# Editing a nanobody against BolA

The target is cell division protein BolA from a Porticoccaceae bacterium.

Target sequence: MNQNEINDLLNSNFKNSVIKVTLKDSYCNIFIASDQFKGLSKLKCQQLVYSYISEQIASGSIHAVDLKLMTLQEYRNEDSPK

Starting nanobody, numbered sequentially along the chain: QVQLQESGGGLVQAGGSLRLSCAASGRWDDIYAIGWFRQAPGTEREFVAAIVILNGKEYYADSVKGRFTISIDKAKNTVYLQMNSLKPEDTAVYYCAAVIVRGSSVRKDYWGQGTQVTVSS

Predicted complex (target, then binder):
């Protein structure tokens, strides 16, 4: 599975969200800002994302995963100049 | 702190069946998935099947779909691979592996020692 396929999979599951995916040598960096994370613990957010890429993790297609997850409000605060 | 022990390998004629077991000990609650991989001489290790512990989702390589079934007995911390309709090309050392994925960080894999499966024509 390539970077674009992972990106499309996540976009189909995280509507109205900011998604950035990098895949190099089976090392996957995933950034998601989404309102689907509202009210969820950090652990629950991670589990939700892992549930969508579970095949790639289990099969070894993705050898390493690095997640950065936040709500859209957190993203606007972090990324917005005043 | 996860240890894996495979068993159930052996010699079987083509068309036959074997069931492999992967018994896990240690920190079971840390395991995200347990999978089976195989390696024939002169080849790279390849994925066979896996099961995600929390939700029971099963994944199979295309070459084994319809013939192999992965299952779990959570009470015994054991994952099984039922291999039916075996072919000579299924001959390999079969390894189970446990995958730990926690937080936002790089995962860790734990591997068993392997069990030989030989399918004769």

All structures and binding effects described here come from prediction, not measurement.

## CDR3 and CDR1

Problem: What does S to N at position 104, in the binder's CDR3, do?

Solution: It brings a predicted gain and becomes the current lead. Serine rests against target L67, with their backbones hydrogen-bonded. Asparagine keeps that bond, and its longer polar side chain reaches target K42 and Q46, which probably helps.

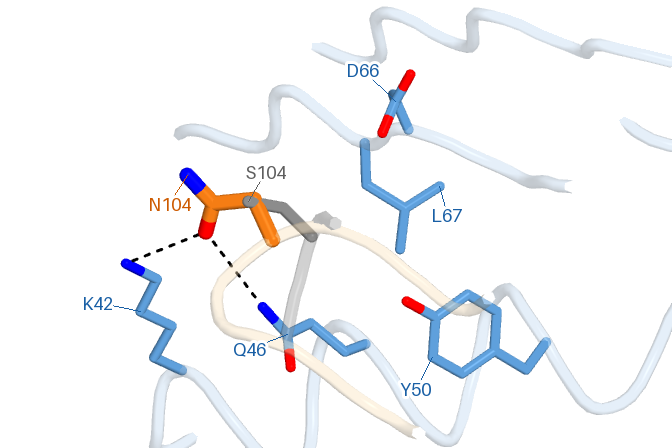
S to N at position 104 near target K42, Q46 and L67, with the old side chain gray, the new orange and the target blue. Throughout, dashed lines are the polar contacts of just the one model drawn; the text counts only contacts that most of the models share.

Problem: How does A to S at position 33, in CDR1, fare?

Solution: The mutant scores above the current lead and replaces it. Both residues only graze target A58, so the contacts leave the gain unexplained.

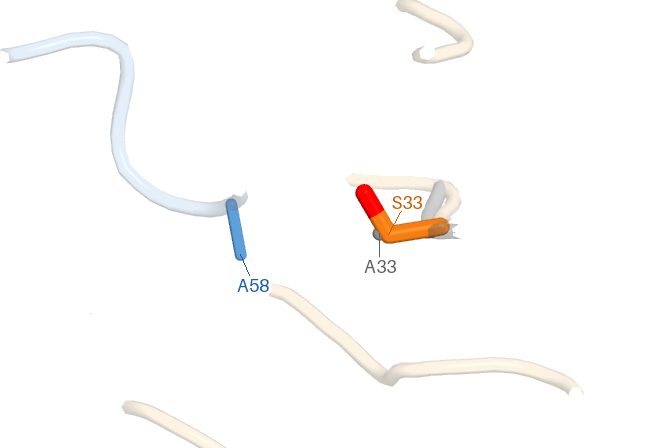
A to S at position 33 beside target A58.

Problem: What about S to K at position 105, in CDR3?

Solution: The predicted loss is large. Lysine trades serine's hydrogen bond and packing with target D66 for a salt bridge. Binder contacts with target Y50 appear while others with Q46, Q47 and A58 vanish, suggesting that the long side chain shifts the fit.

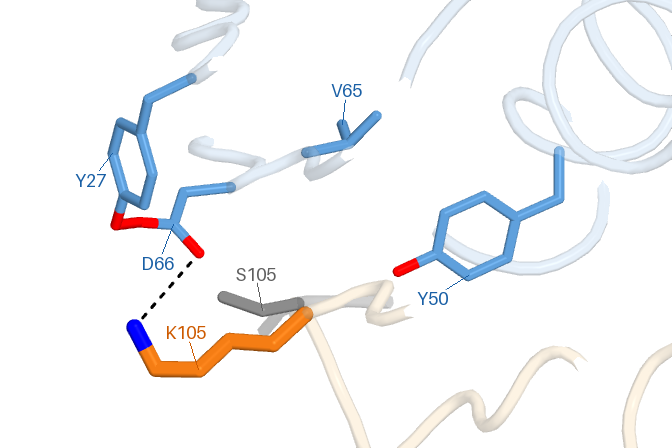
S to K at position 105 near target Y50 and D66.

## The helical face and its surroundings

Problem: What follows from Y to L at position 59, in CDR2?

Solution: The edit is expected to reduce affinity sharply. Tyrosine hydrogen-bonds to target S54 and lies across S54, E55 and A58, whereas leucine touches only E55. A broad ring seems to cover this helical surface better.

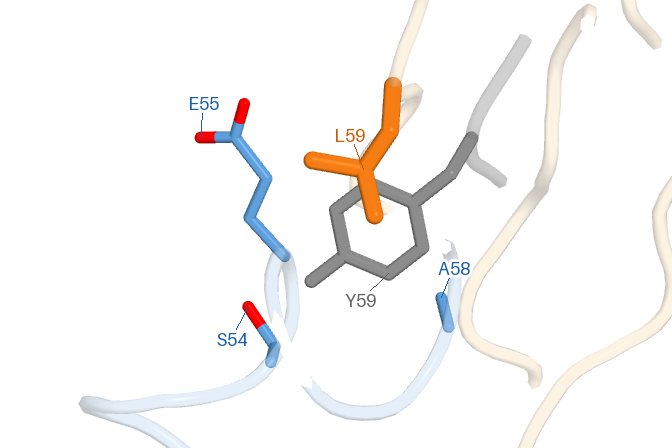
Y to L at position 59 against target S54, E55 and A58.

Problem: How do three CDR3 edits fare together: V to A at position 99, N to D at position 104 and V to L at position 106?

Solution: The predicted effect is positive, and all three enter the current lead. Alanine largely gives up valine's contact with target I57. Aspartate turns the hydrogen bond to target K42 into a salt bridge, while leucine keeps valine's greasy contacts with target Y50, I57 and V65. No single edit can take the credit.

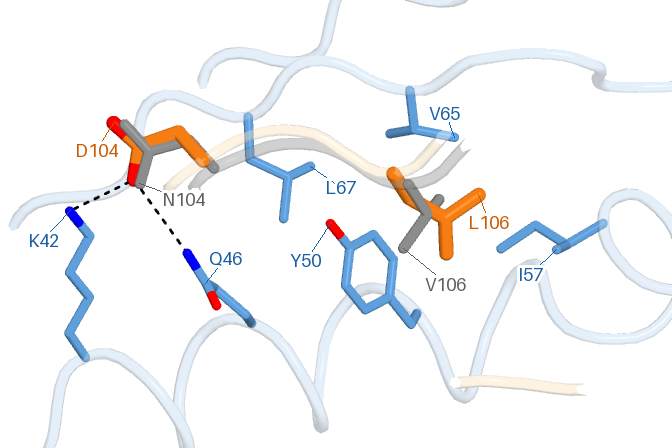
N to D at position 104 and V to L at position 106 near target K42, Q46, Y50, I57 and V65.

Problem: What happens with Y to I at position 32, Y to F at position 59 and L to V at position 106?

Solution: This mutant scores far below the current lead. Binder position 32 loses its hydrogen bond to target Y50's backbone and its contact with I57. Position 59 loses the S54 bond and A58, and position 106 loses I57 and V65. Thinner packing is a plausible cause, but the edits cannot be separated.

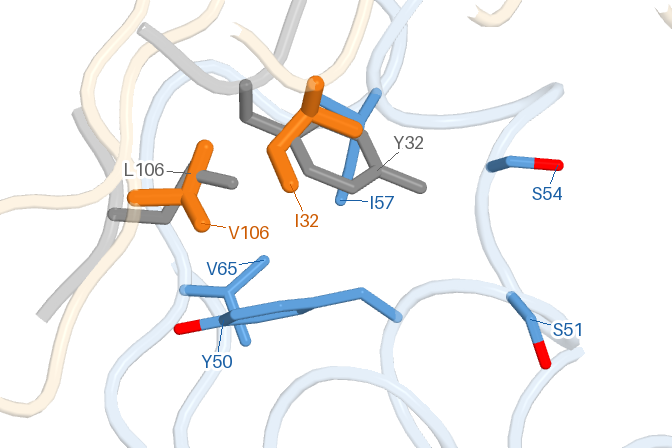
L to V at position 106 and Y to I at position 32 near target Y50, I57 and V65.

Problem: And S to R at position 33, Y to I at position 59 and G to D at position 103?

Solution: By the model, this mutant is much less likely to bind. Beforehand, binder S33 grazes target I57, Y59 covers the helix, and G103's backbone bonds to target Q46. The mutant has no reliable predicted placement, so its contacts are unknown.

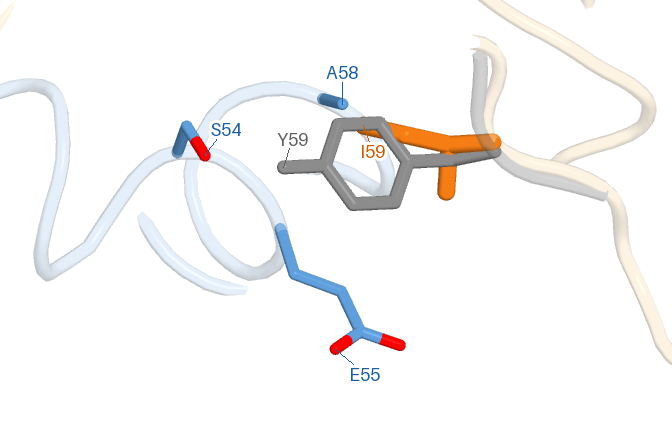
Y to I at position 59, laid onto the earlier pose, near target S54, E55 and A58.

Problem: Does E to T at position 58, in CDR2, matter?

Solution: The prediction is essentially unchanged, and the current lead stays. Neither residue makes lasting contact with the target.

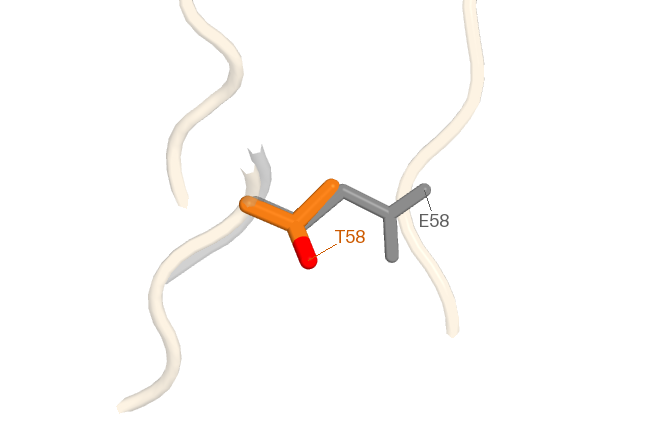
E to T at position 58, with no target residue close enough to draw.

## The target's strand and neighboring helices

Problem: What does R to F at position 107, in CDR3, do?

Solution: It gives a predicted loss. Both side chains rest on target A64, so the contacts offer no clear reason. Arginine's charge may suit a spot near the target's acidic D66.

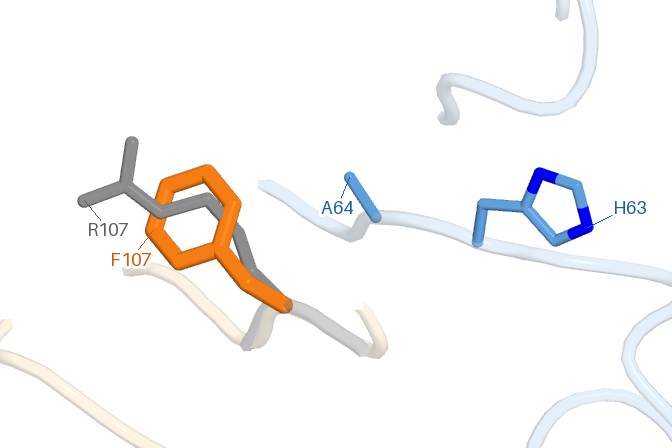
R to F at position 107 near target H63 and A64.

Problem: How does L to A at position 106 fare?

Solution: The predicted effect is strongly negative. Alanine keeps the backbone bond to target V65 and still touches Y50, but loses leucine's packing on I57 and V65. It probably leaves this hydrophobic pocket underfilled.

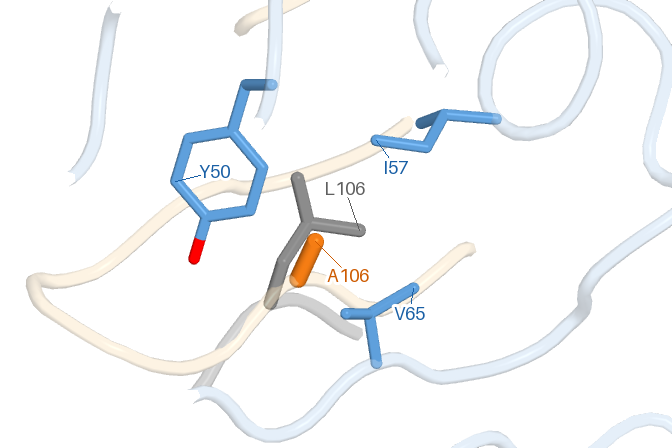
L to A at position 106 among target Y50, I57 and V65.

Problem: What about Y to F at position 59 on its own?

Solution: It scores level with the current lead, which stays. Phenylalanine loses the hydrogen bond to target S54 but still covers S54, E55 and A58. Given leucine's result, the ring appears to matter more than the hydroxyl.

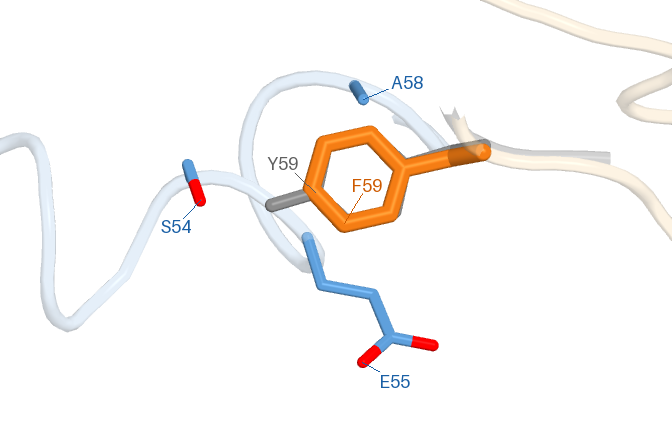
Y to F at position 59 against target S54, E55 and A58.

Problem: What comes of D to A at position 104?

Solution: This edit is expected to reduce affinity. Alanine keeps the backbone bond to target L67 and packs against it, but loses the K42 salt bridge and Q46 hydrogen bond. As with the earlier asparagine edit, reaching those polar partners seems valuable.

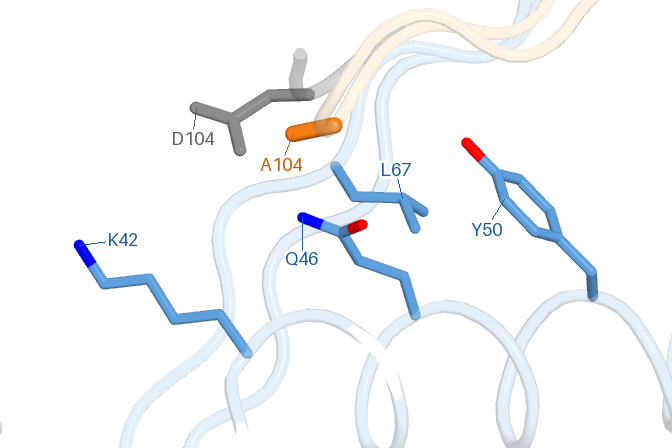
D to A at position 104 near target K42, Q46 and L67.

## Around target H63, Q47 and I57

Problem: How does K to L at position 108, in CDR3, fare?

Solution: The mutant is more likely to bind, by the model, and becomes the current lead. Leucine gives up lysine's hydrogen bonds to the backbone of target I57 and A58, and its contact with G60, but keeps the packing and backbone bond with H63. Binder F37 now touches target G60. Nonpolar packing may suit this spot better than a charge.

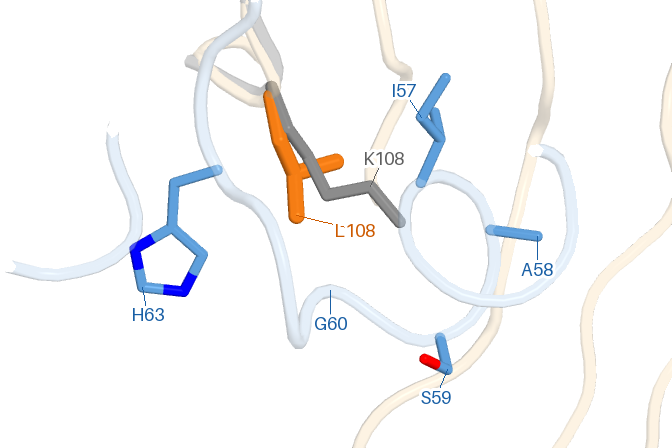
K to L at position 108 near target I57, A58, G60 and H63.

Problem: What does L to M at position 54, in CDR2, change?

Solution: The predicted effect is neutral, so leucine stays. Both similarly sized hydrophobic side chains lean on target Q47.

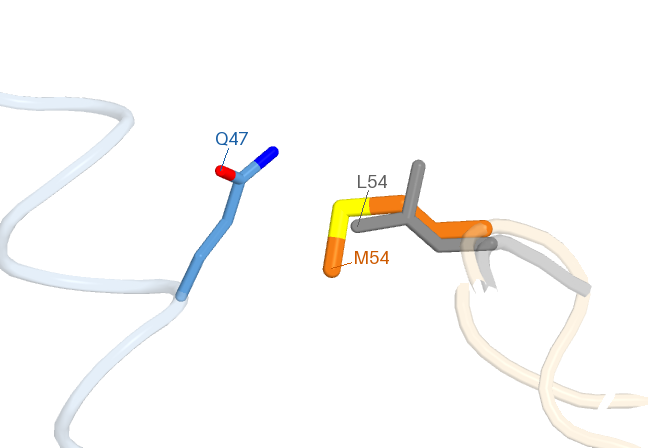
L to M at position 54 beside target Q47.

Problem: What about L to R at position 108?

Solution: It scores below the current lead. Arginine restores hydrogen bonds to the backbone of target I57 and A58 but no longer packs on H63, and binder L106 loses its packing on target V65. The added bonds apparently do not compensate.

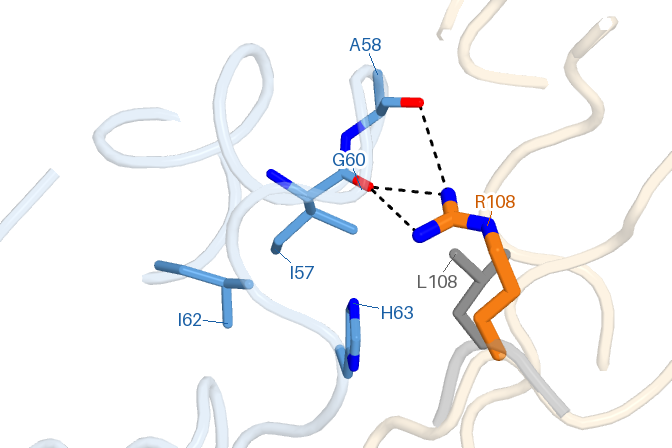
L to R at position 108 near target I57, A58 and H63.

Problem: And L to I at position 108?

Solution: The result is a predicted loss. Isoleucine keeps the backbone bond to target H63 without packing against it, and binder L106 again loses its packing on target V65. The two side chains are isomers, so shape seems to matter as well as greasiness.

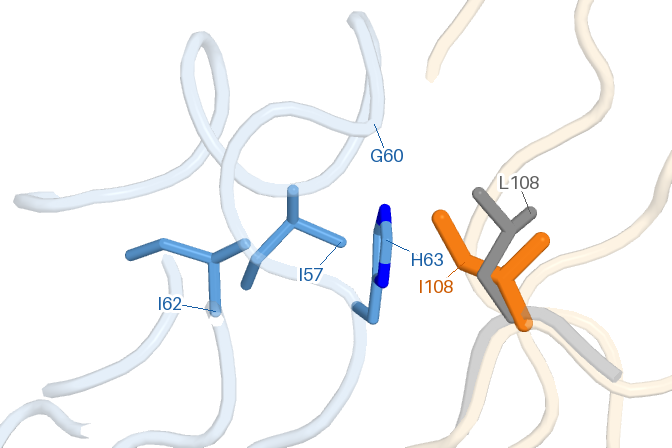
L to I at position 108 near target G60 and H63.

Problem: What happens with L to W at position 106?

Solution: Predicted affinity falls steeply. Tryptophan keeps leucine's contacts and adds target I62, H63 and A64. However, binder D104 loses its links to target K42 and Q46, and binder Y32 its bond to target Y50. The bulky ring probably displaces its neighbors.

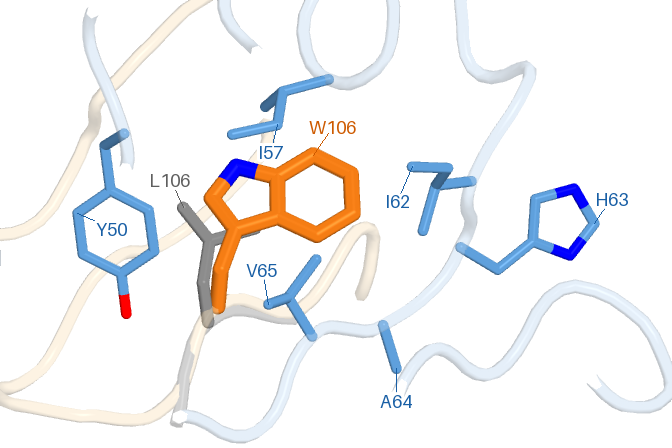
L to W at position 106 among target Y50, I57, H63 and V65.

Problem: How does Y in place of leucine fare, that is, L to Y at position 106?

Solution: This too is a large predicted loss. Tyrosine adds packing on target H63 and A64 and a bond to I57's backbone. Yet binder D104 loses its salt bridge, and binder Y32 and G103 lose their hydrogen bonds, again suggesting crowding.

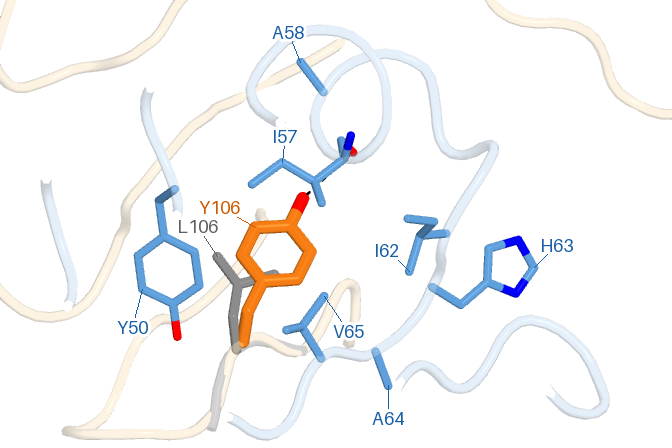
L to Y at position 106 among target Y50, I57, H63 and V65.

## The whole interface

The best design scores far above the start and carries S33, A99, D104, L106 and L108.

Final sequence: QVQLQESGGGLVQAGGSLRLSCAASGRWDDIYSIGWFRQAPGTEREFVAAIVILNGKEYYADSVKGRFTISIDKAKNTVYLQMNSLKPEDTAVYYCAAAIVRGDSLRLDYWGQGTQVTVSS

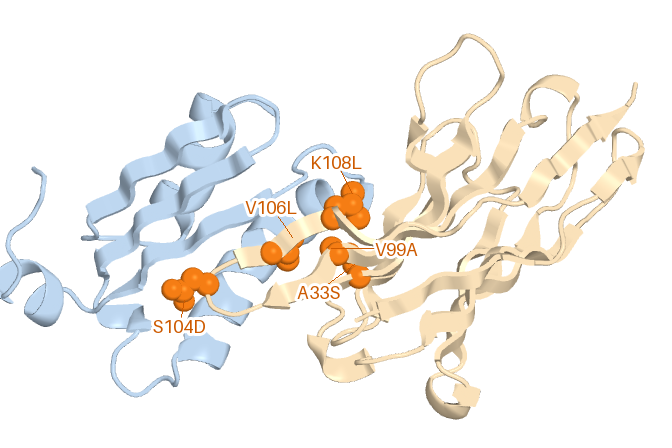
The final complex, with the target pale blue, the binder pale orange and changed side chains as orange spheres.

The predictions favor a CDR3 whose backbone pairs with target L67, V65 and H63 through binder positions 104, 106 and 108. At 104, they favor aspartate or asparagine reaching target K42 and Q46. At 106, they favor a medium aliphatic side chain, here leucine, against target Y50, I57 and V65. At 108, leucine against target H63 does best.

Binder position 59 appears to need an aromatic ring across target S54, E55 and A58. The favored design also keeps its own Y32 against target Y50 and I57, and S105 and R107 beside target D66. Serine is preferred to alanine at binder position 33, while 54 and 58 tolerate the edits tried.

The predictions argue against alanine or aromatics at 106, leucine at 59, alanine at 104, lysine at 105, phenylalanine at 107, and isoleucine or a positive charge at 108. Extra contacts at one position tend not to pay when they disturb the rest of the interface.